# An antibody Fv against the loops and strands of a C1 family peptidase

The surface covered by this antibody consisted of a patch of largely hydrophobic strand residues and the loops around it. One loop carried an asparagine and an aspartate, another histidines, a proline and a valine, and a third a leucine between glycines. The target was a C1 family peptidase from Actinomycetes, possibly just one domain of it. Nothing was measured experimentally: all structures and binding effects are computational predictions.

Target sequence: MKHDGVEDPLEEALAQLRPVILVVEVTDQFHWPNGDGIVAVPDVRATVGGYHAVTCVGAANHPVHGRLLLIKNSWGTEWGLGGYCWLPVDYLEGFAVQAAIIDVVSES

Starting Fv: VH: EVQLQQSGPELVKPGASVKMSCKASGYTFKFDFAHWVKQKPGQGLEWIGYIVMGLDVAKYNEKFKGKATLTSDKSSSTAYMELSSLTSEDSAVYYCARGFSMEYWGQGTLVTVSA VL: DIVMTQSPATLSVTPGDRVSLSCRASQSVSDYVHWYRQKSHESPRLLIKYASHSSSGIPSRFSGSGSGSDFTLSINSVEPEDVGVYYCQNSNYIPYTFGSGTKLEIK

The two are predicted to dock like this:
Amino acid sequence: MKHDGVEDPLEEALAQLRPVILVVEVTDQFHWPNGDGIVAVPDVRATVGGYHAVTCVGAANHPVHGRLLLIKNSWGTEWGLGGYCWLPVDYLEGFAVQAAIIDVVSES
Amino acid sequence: EVQLQQSGPELVKPGASVKMSCKASGYTFKFDFAHWVKQKPGQGLEWIGYIVMGLDVAKYNEKFKGKATLTSDKSSSTAYMELSSLTSEDSAVYYCARGFSMEYWGQGTLVTVSA
Amino acid sequence: DIVMTQSPATLSVTPGDRVSLSCRASQSVSDYVHWYRQKSHESPRLLIKYASHSSSGIPSRFSGSGSGSDFTLSINSVEPEDVGVYYCQNSNYIPYTFGSGTKLEIK
Repeated sequence: MKHDGVEDPLEEALAQLRPVILVVEVTDQFHWPNGDGIVAVPDVRATVGGYHAVTCVGAANHPVHGRLLLIKNSWGTEWGLGGYCWLPVDYLEGFAVQAAIIDVVSES
Repeated sequence: EVQLQQSGPELVKPGASVKMSCKASGYTFKFDFAHWVKQKPGQGLEWIGYIVMGLDVAKYNEKFKGKATLTSDKSSSTAYMELSSLTSEDSAVYYCARGFSMEYWGQGTLVTVSA
Repeated sequence: DIVMTQSPATLSVTPGDRVSLSCRASQSVSDYVHWYRQKSHESPRLLIKYASHSSSGIPSRFSGSGSGSDFTLSINSVEPEDVGVYYCQNSNYIPYTFGSGTKLEIK
């Protein structure tokens, strides 16, 4: 399921093994991923909790929650799945403000 | 389609360790949960933990930290569990299950700890 | 840890009966509750995921409802093959926890 067009460039970058930086709004749900590491999509926008940059490094399909993005966070290994979480694409519709593809430029 | 094959039964002495396996066939998921569940004879189900294959990340029930160690080999689609310092309380059937909501189950591995 | 309390402990029924199995969580687990059936000498089998979603290949007589802390598995017409132990399970919080089970048997 695609929303607002951000998903297509993101999926293309992941297929090319290029991580994507996402700037997302931090919500209570983001602070406390569920037991399987999935961040719930809030029903309504609450008080803005600030913005945080994270790295998208993969994706998977979930039978109920749809397309999930694998997110590497910087809050230590006790958060989420050893520092990772599954972020529904629907979270991006309401709570993501920016995406950028990380290009690694190396000296050959 | 997806089939989980667990390693065979183990008869061991107290204090020993065992390592059991759970191999999936028909598997197409890049990242998958491999859960381990304990069931003592005539008793209910107890979740030990999971490992996310492809990430090398495991989560444990606190009761099993130090008892169980979860590892995996993505290339063979095989999850492993090692139980250490075995006692009679560890005698049980150990199931592996795969998927976010444990959609697929292995046949179980019987571990008997006998002096 | 979330305690999943199942009732009744045993149900004795006649084929064709409609039955309901109860599962109560000690605190809200949202809809992160799953139901399994374990027949004698078999592995558990997932019936219902996320409170109300049928797993692949599960007969339509099985349905689930509830959210938060109170959940129900319903069988609208029990068949002899439904004998076994039914477990509910929390996956909203680590550790995942199972209820103590409801044994379904045929009179």

Numbering runs sequentially along each chain. Antibody residues are marked VH or VL, and unmarked residues belong to the target. Each mutant was compared with the parent sequence, meaning the best design up to that point.

## The aromatic contacts and CDR-L3

VL Y32H/Y50W ranked far worse than the starting Fv. In CDR-L1, VL Y32 had hydrogen-bonded to N34 and H65, while VL Y50 in CDR-L2 had bonded to D36 and H62 and rested against V64. The mutant could not be placed reliably on the target. Both hydroxyls were gone and the rings had changed size, but the two effects could not be separated.

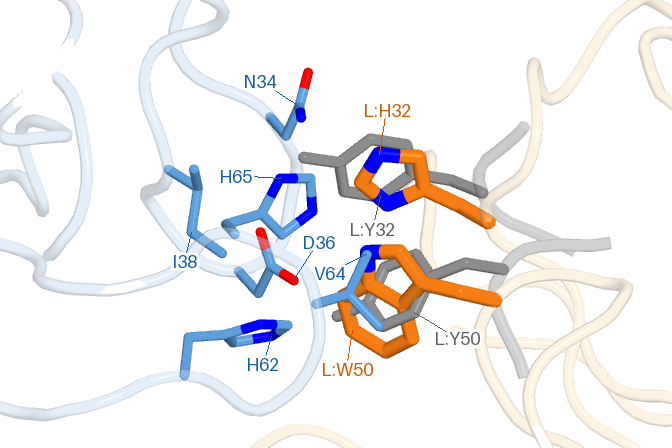
VL Y32H/Y50W near target N34, D36, H62, V64 and H65, with old side chains in gray, new ones in orange and target residues in blue. In every panel, a dashed line is a polar contact in that particular model; the text follows the consensus of the predictions, so the two can differ.

For VH F31Y/VL N92L, the predicted effect was positive. The new tyrosine in CDR-H1 lay against L70 and W86, just as the phenylalanine had. In CDR-L3, the leucine kept the backbone-to-backbone hydrogen bond with G35, which needs no particular side chain, and added contact with N34. That extra packing may have helped, though neither substitution was tested alone. This mutant became the parent sequence.

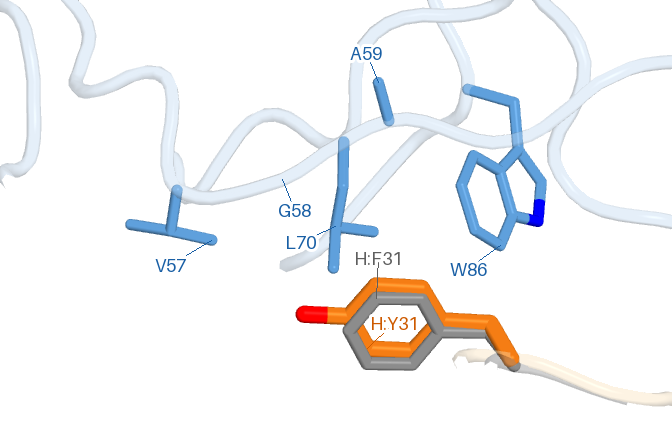
VH F31Y with target V57, A59, L70 and W86.

VH F33L/F100P was predicted to weaken binding greatly. VH F33 in CDR-H1 had touched D36 and W86, and VH F100 in CDR-H3 had nestled among I38, H62, L68 and W86. No dependable complex emerged. Losing both rings probably left this area poorly filled, and proline may also have constrained the CDR-H3 backbone.

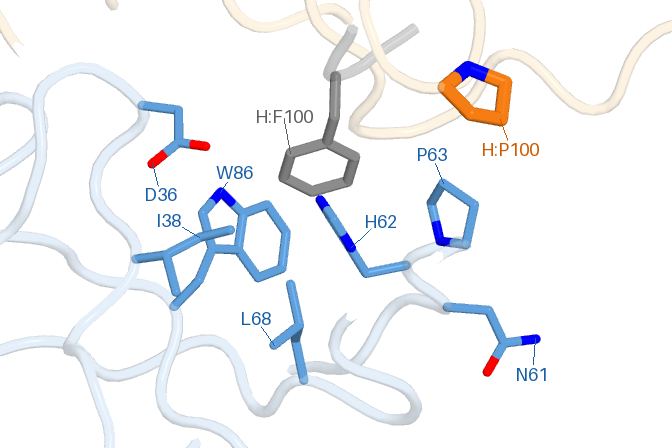
VH F100P, overlaid on the earlier design's pose, with target I38, H62, L68 and W86.

With VL I94M, predicted affinity was much lower. The CDR-L3 isoleucine had sat against G35, and the methionine version had no trustworthy binding mode. Glycine lets a partner approach its backbone closely, which may suit a compact, branched side chain, but that contact hardly explains so large a loss.

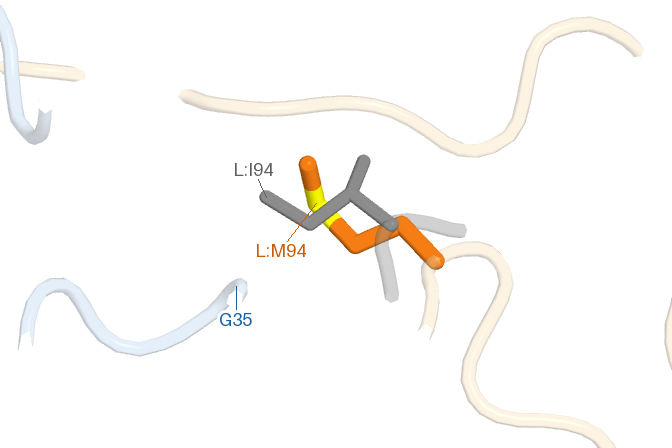
VL I94M beside target G35.

## The strand patch around W86

VH Y31R was predicted to be very harmful. The tyrosine had covered L70 and W86, whereas with arginine the placement of the Fv became uncertain. Phenylalanine and tyrosine had both fitted here, suggesting that these hydrophobic strand residues favor a flat ring over a flexible, charged side chain.

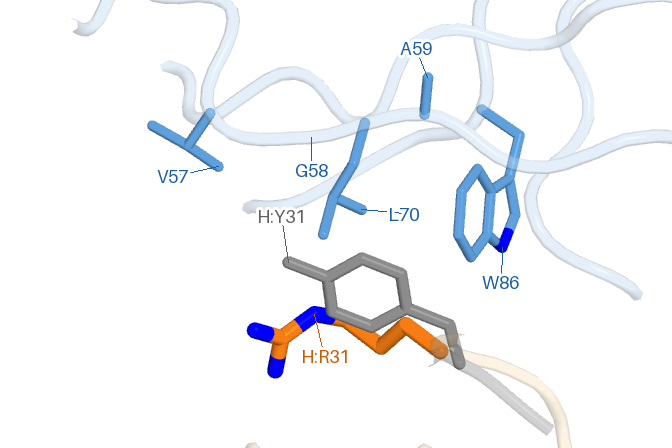
VH Y31R with target V57, A59, L70 and W86.

VH F100Y ranked far below the parent sequence. The phenylalanine's contacts with I38, H62, L68 and W86 gave way to a complex that could not be modelled with confidence. Since only a hydroxyl was added, the likely reading is that this pocket had no room for it, or no partner to repay the cost of burying it.

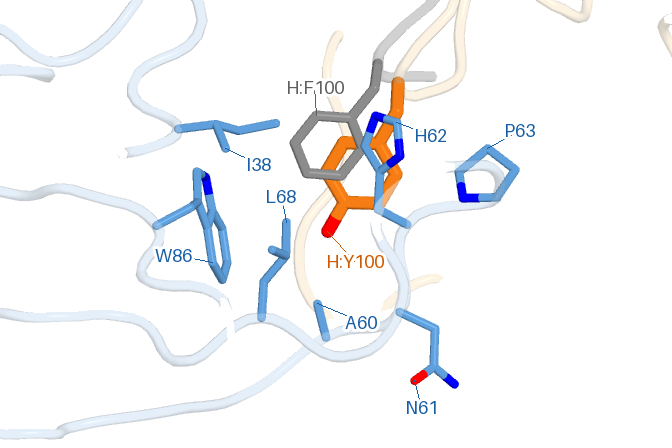
VH F100Y among target I38, A60, H62, L68 and W86.

The predicted effect of VH Y50K/F100L was strongly negative. VH Y50 in CDR-H2 had hydrogen-bonded to the G35 backbone and touched D36 and L81, while VH F100 had occupied the pocket beside W86. The mutant found no reliable position. Leucine is hydrophobic but lacks a flat face, and lysine cannot reproduce a tyrosine's shape, so either could have been responsible.

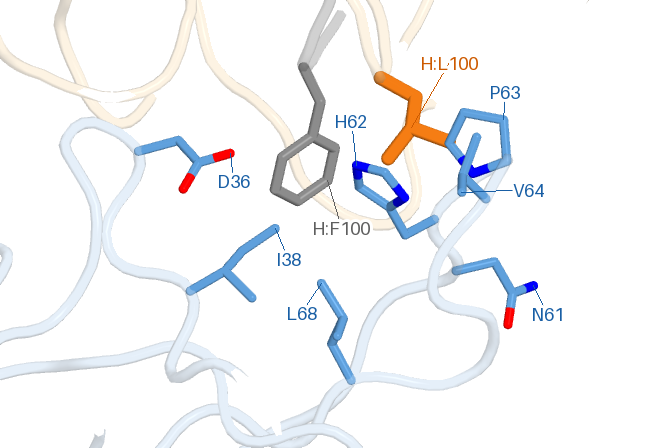
VH F100L, overlaid on the earlier design's pose, with target I38, H62, P63 and L68.

## The H62 and L81 loops

VL K49M was predicted to strengthen binding. The lysine, a framework residue just before CDR-L2, had touched P63, and methionine reached V64 as well. An uncharged chain of similar length plausibly suited these nonpolar loop residues better. Although VL Y96 lost its hydrogen bond to the D36 backbone, the substitution was carried forward into the parent sequence.

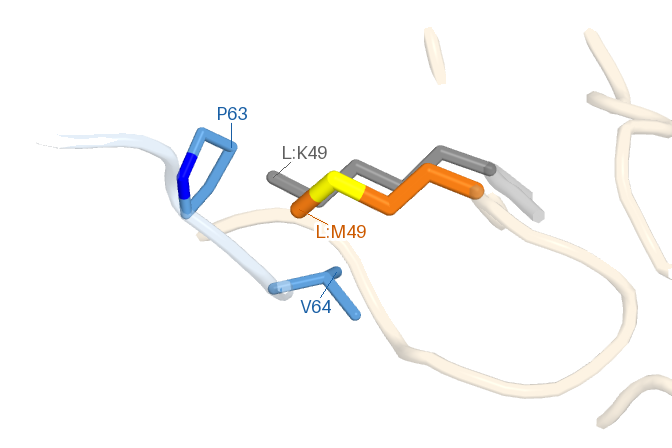
VL K49M against target P63 and V64.

VH F100N/VL Y50W ranked much worse. VL Y50 had been bonded to H62 and in contact with V64 and H65, and VH F100 had filled its usual pocket. The resulting model was too uncertain to show new contacts. A small polar amide in a mostly hydrophobic pocket and a bulkier ring against the loop were both plausible liabilities.

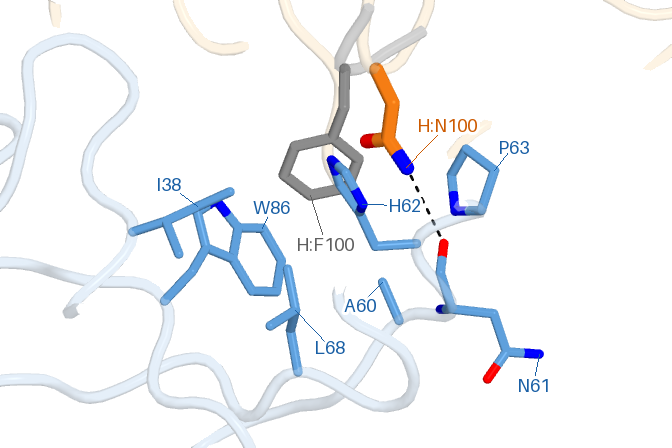
VH F100N among target I38, H62, L68 and W86.

For VH K59Y, predicted affinity fell sharply. The CDR-H2 lysine had hydrogen-bonded to the G80 backbone. Tyrosine bonded to the backbones of T77, G80 and G82 and lay against L81 and G82. Elsewhere, VL Y96 gained bonds to the G35 and D36 backbones, and VH F33 gained contact with L81 while VH V57 lost it. These contacts do not explain the result: a richer-looking interface can still rank worse.

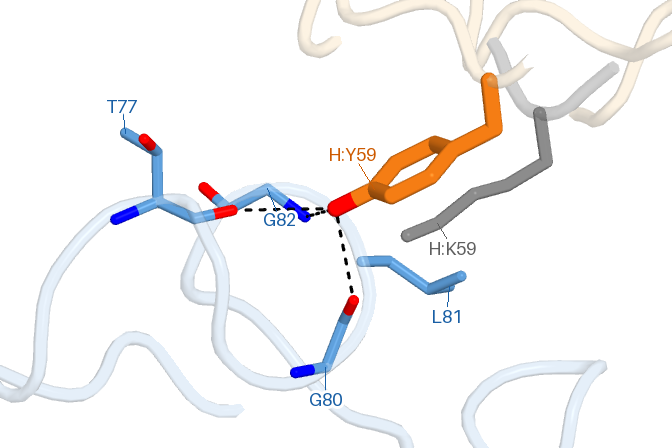
VH K59Y with target T77, G80, L81 and G82.

## Around G35 and D36

VH F33L, this time alone, was predicted to be harmful. Phenylalanine had reached both D36 and W86, but leucine only grazed D36. The shorter side chain apparently could not span the gap between loop and strand.

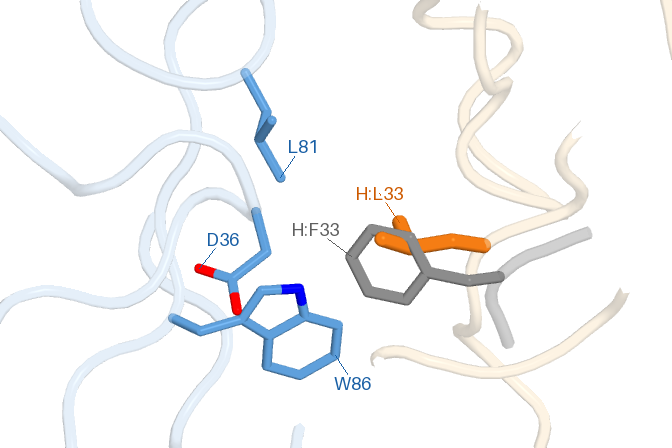
VH F33L with target D36, L81 and W86.

VH F33Y/VL Y96F ranked far better. VH Y33 stayed against D36, and its hydroxyl allowed hydrogen bonds to the D36 backbone and to W86. In CDR-L3, VL Y96 had been only loosely touching G35 and D36, whereas phenylalanine settled against both. VH V52 also gained contact with L81. The pair seems to have added a hydroxyl where partners were available and removed one that had none, although the credit cannot be divided. Both substitutions entered the parent sequence.

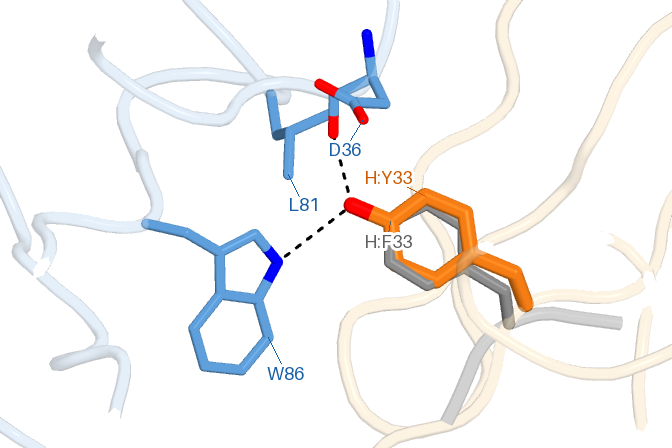
VH F33Y with target D36, L81 and W86.

VH Y50T/VL Y50L was predicted to weaken binding substantially. Threonine gave up the VH tyrosine's bond to the G35 backbone and its contacts with D36 and L81. The VL leucine still touched V64 and H65 but lost H62, hydrogen bond included. VH Y31 and VH Y33 picked up contacts, while VH V52, VH V57 and VH F100 shed some. The smaller side chains probably lacked the reach to hold the loops, though their separate costs are unknown.

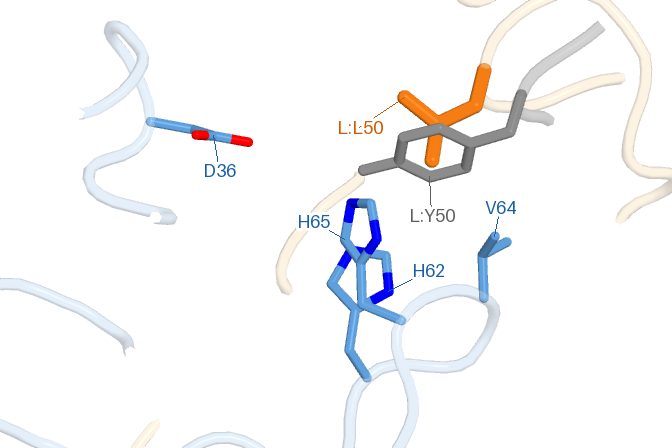
VL Y50L with target D36, H62, V64 and H65.

## CDR-H1, CDR-L1 and their neighbors

VH M53L/VL Y32N ranked about level with the parent sequence, which was retained. Neither residue at VH 53, in CDR-H2, engaged the target consistently. VL Y32 had hydrogen-bonded to N34, whereas asparagine merely brushed it, and VH F100 lost contact with I38. The bond to N34 therefore seemed dispensable in this background.

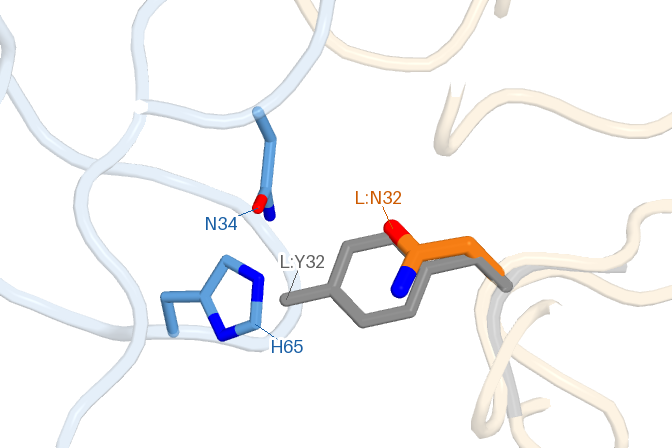
VL Y32N near target N34 and H65.

VH F29D/VL V33L was predicted to be harmless, but brought no gain and was not kept. These CDR-H1 and CDR-L1 positions made no lasting contact with the target before or after, which probably explains the result. It does not show whether the antibody's own stability would tolerate the aspartate.

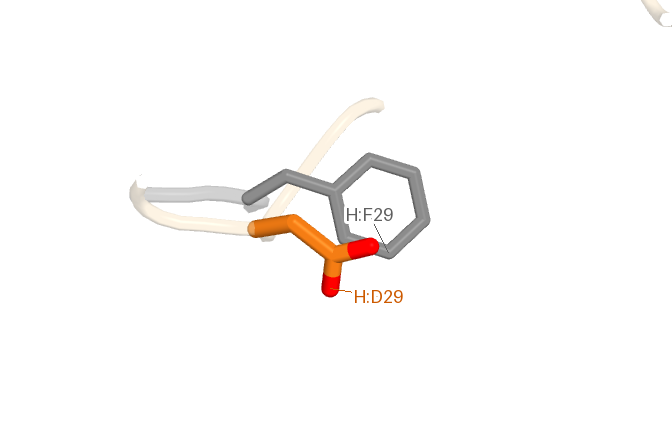
VH F29D, with no target residue close enough to be drawn.

With VH Y33L/F100G, predicted affinity was far lower. VH Y33 had bonded to D36 and W86, and VH F100 had contacted I38, A60, H62, L68 and W86. No credible arrangement of the complex remained. Leucine cannot make those side-chain hydrogen bonds and glycine would leave the pocket empty, so both probably contributed.

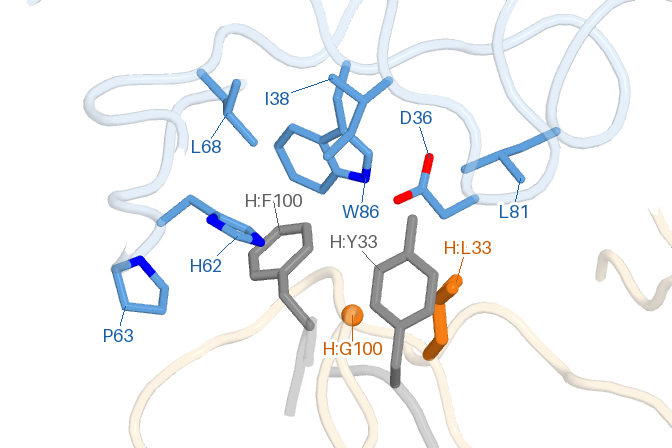
VH Y33L/F100G with target D36, I38, H62, L68 and W86.

VH Y31F/VL Y32L left predicted affinity essentially unchanged, and the parent sequence stayed. Phenylalanine covered L70 and W86 as tyrosine had. Leucine touched N34 without the hydrogen bond, and VH V57 lost contact with G82. Unless the substitutions offset each other, neither hydroxyl mattered much, which hints that VL N92L supplied the earlier gain it shared with VH F31Y.

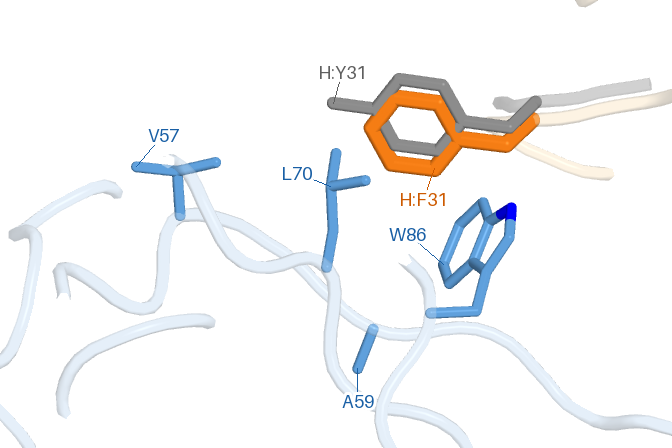
VH Y31F with target V57, A59, L70 and W86.

## What the target wants from a binder

The best design overall carried VH F31Y/F33Y and VL K49M/N92L/Y96F. It ranked far better than the starting Fv, and its interface was predicted with confidence.

Final Fv: VH: EVQLQQSGPELVKPGASVKMSCKASGYTFKYDYAHWVKQKPGQGLEWIGYIVMGLDVAKYNEKFKGKATLTSDKSSSTAYMELSSLTSEDSAVYYCARGFSMEYWGQGTLVTVSA VL: DIVMTQSPATLSVTPGDRVSLSCRASQSVSDYVHWYRQKSHESPRLLIMYASHSSSGIPSRFSGSGSGSDFTLSINSVEPEDVGVYYCQNSLYIPFTFGSGTKLEIK

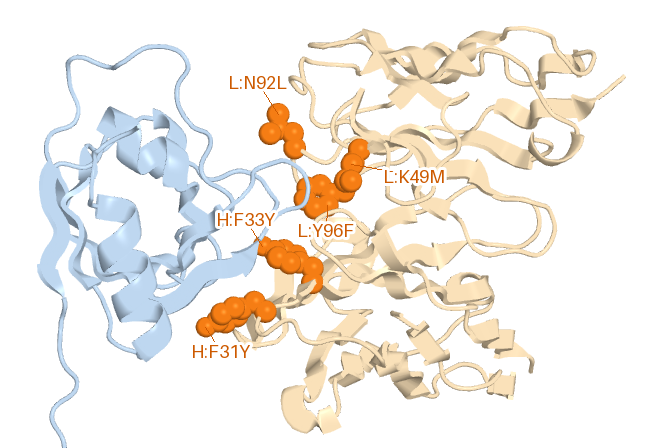
The whole final complex, with the target in pale blue, the Fv in pale orange and side chains that differ from the start as orange spheres.

On the strand patch, the predictions favored aromatic rings. VH 100 needed phenylalanine in the pocket formed by I38, A60, H62, L68 and W86. Every mutant that replaced it ranked far worse, though only tyrosine was tested alone. VH 31 accepted phenylalanine or tyrosine over L70 and W86, and VH 33 did best as a tyrosine bridging D36 and W86, in combination with VL F96.

Along the loops, the predictions favored close nonpolar packing: VL M49 against P63 and V64, and VL L92, VL I94 and VL F96 along the stretch from N34 to D36. They also supported keeping VH K59 at the G80 backbone and, on the evidence of paired substitutions only, VH Y50 at G35 and VL Y50 at H62. VL 32 appeared more forgiving, taking asparagine or leucine.

The changes to avoid, by these predictions, were arginine at VH 31, leucine at VH 33, tyrosine at VH 59 or VH 100, and methionine at VL 94. A hydroxyl had to be judged site by site, since the same phenylalanine-to-tyrosine change accompanied a large predicted gain at VH 33, seemed to matter little at VH 31 and caused a large predicted loss at VH 100.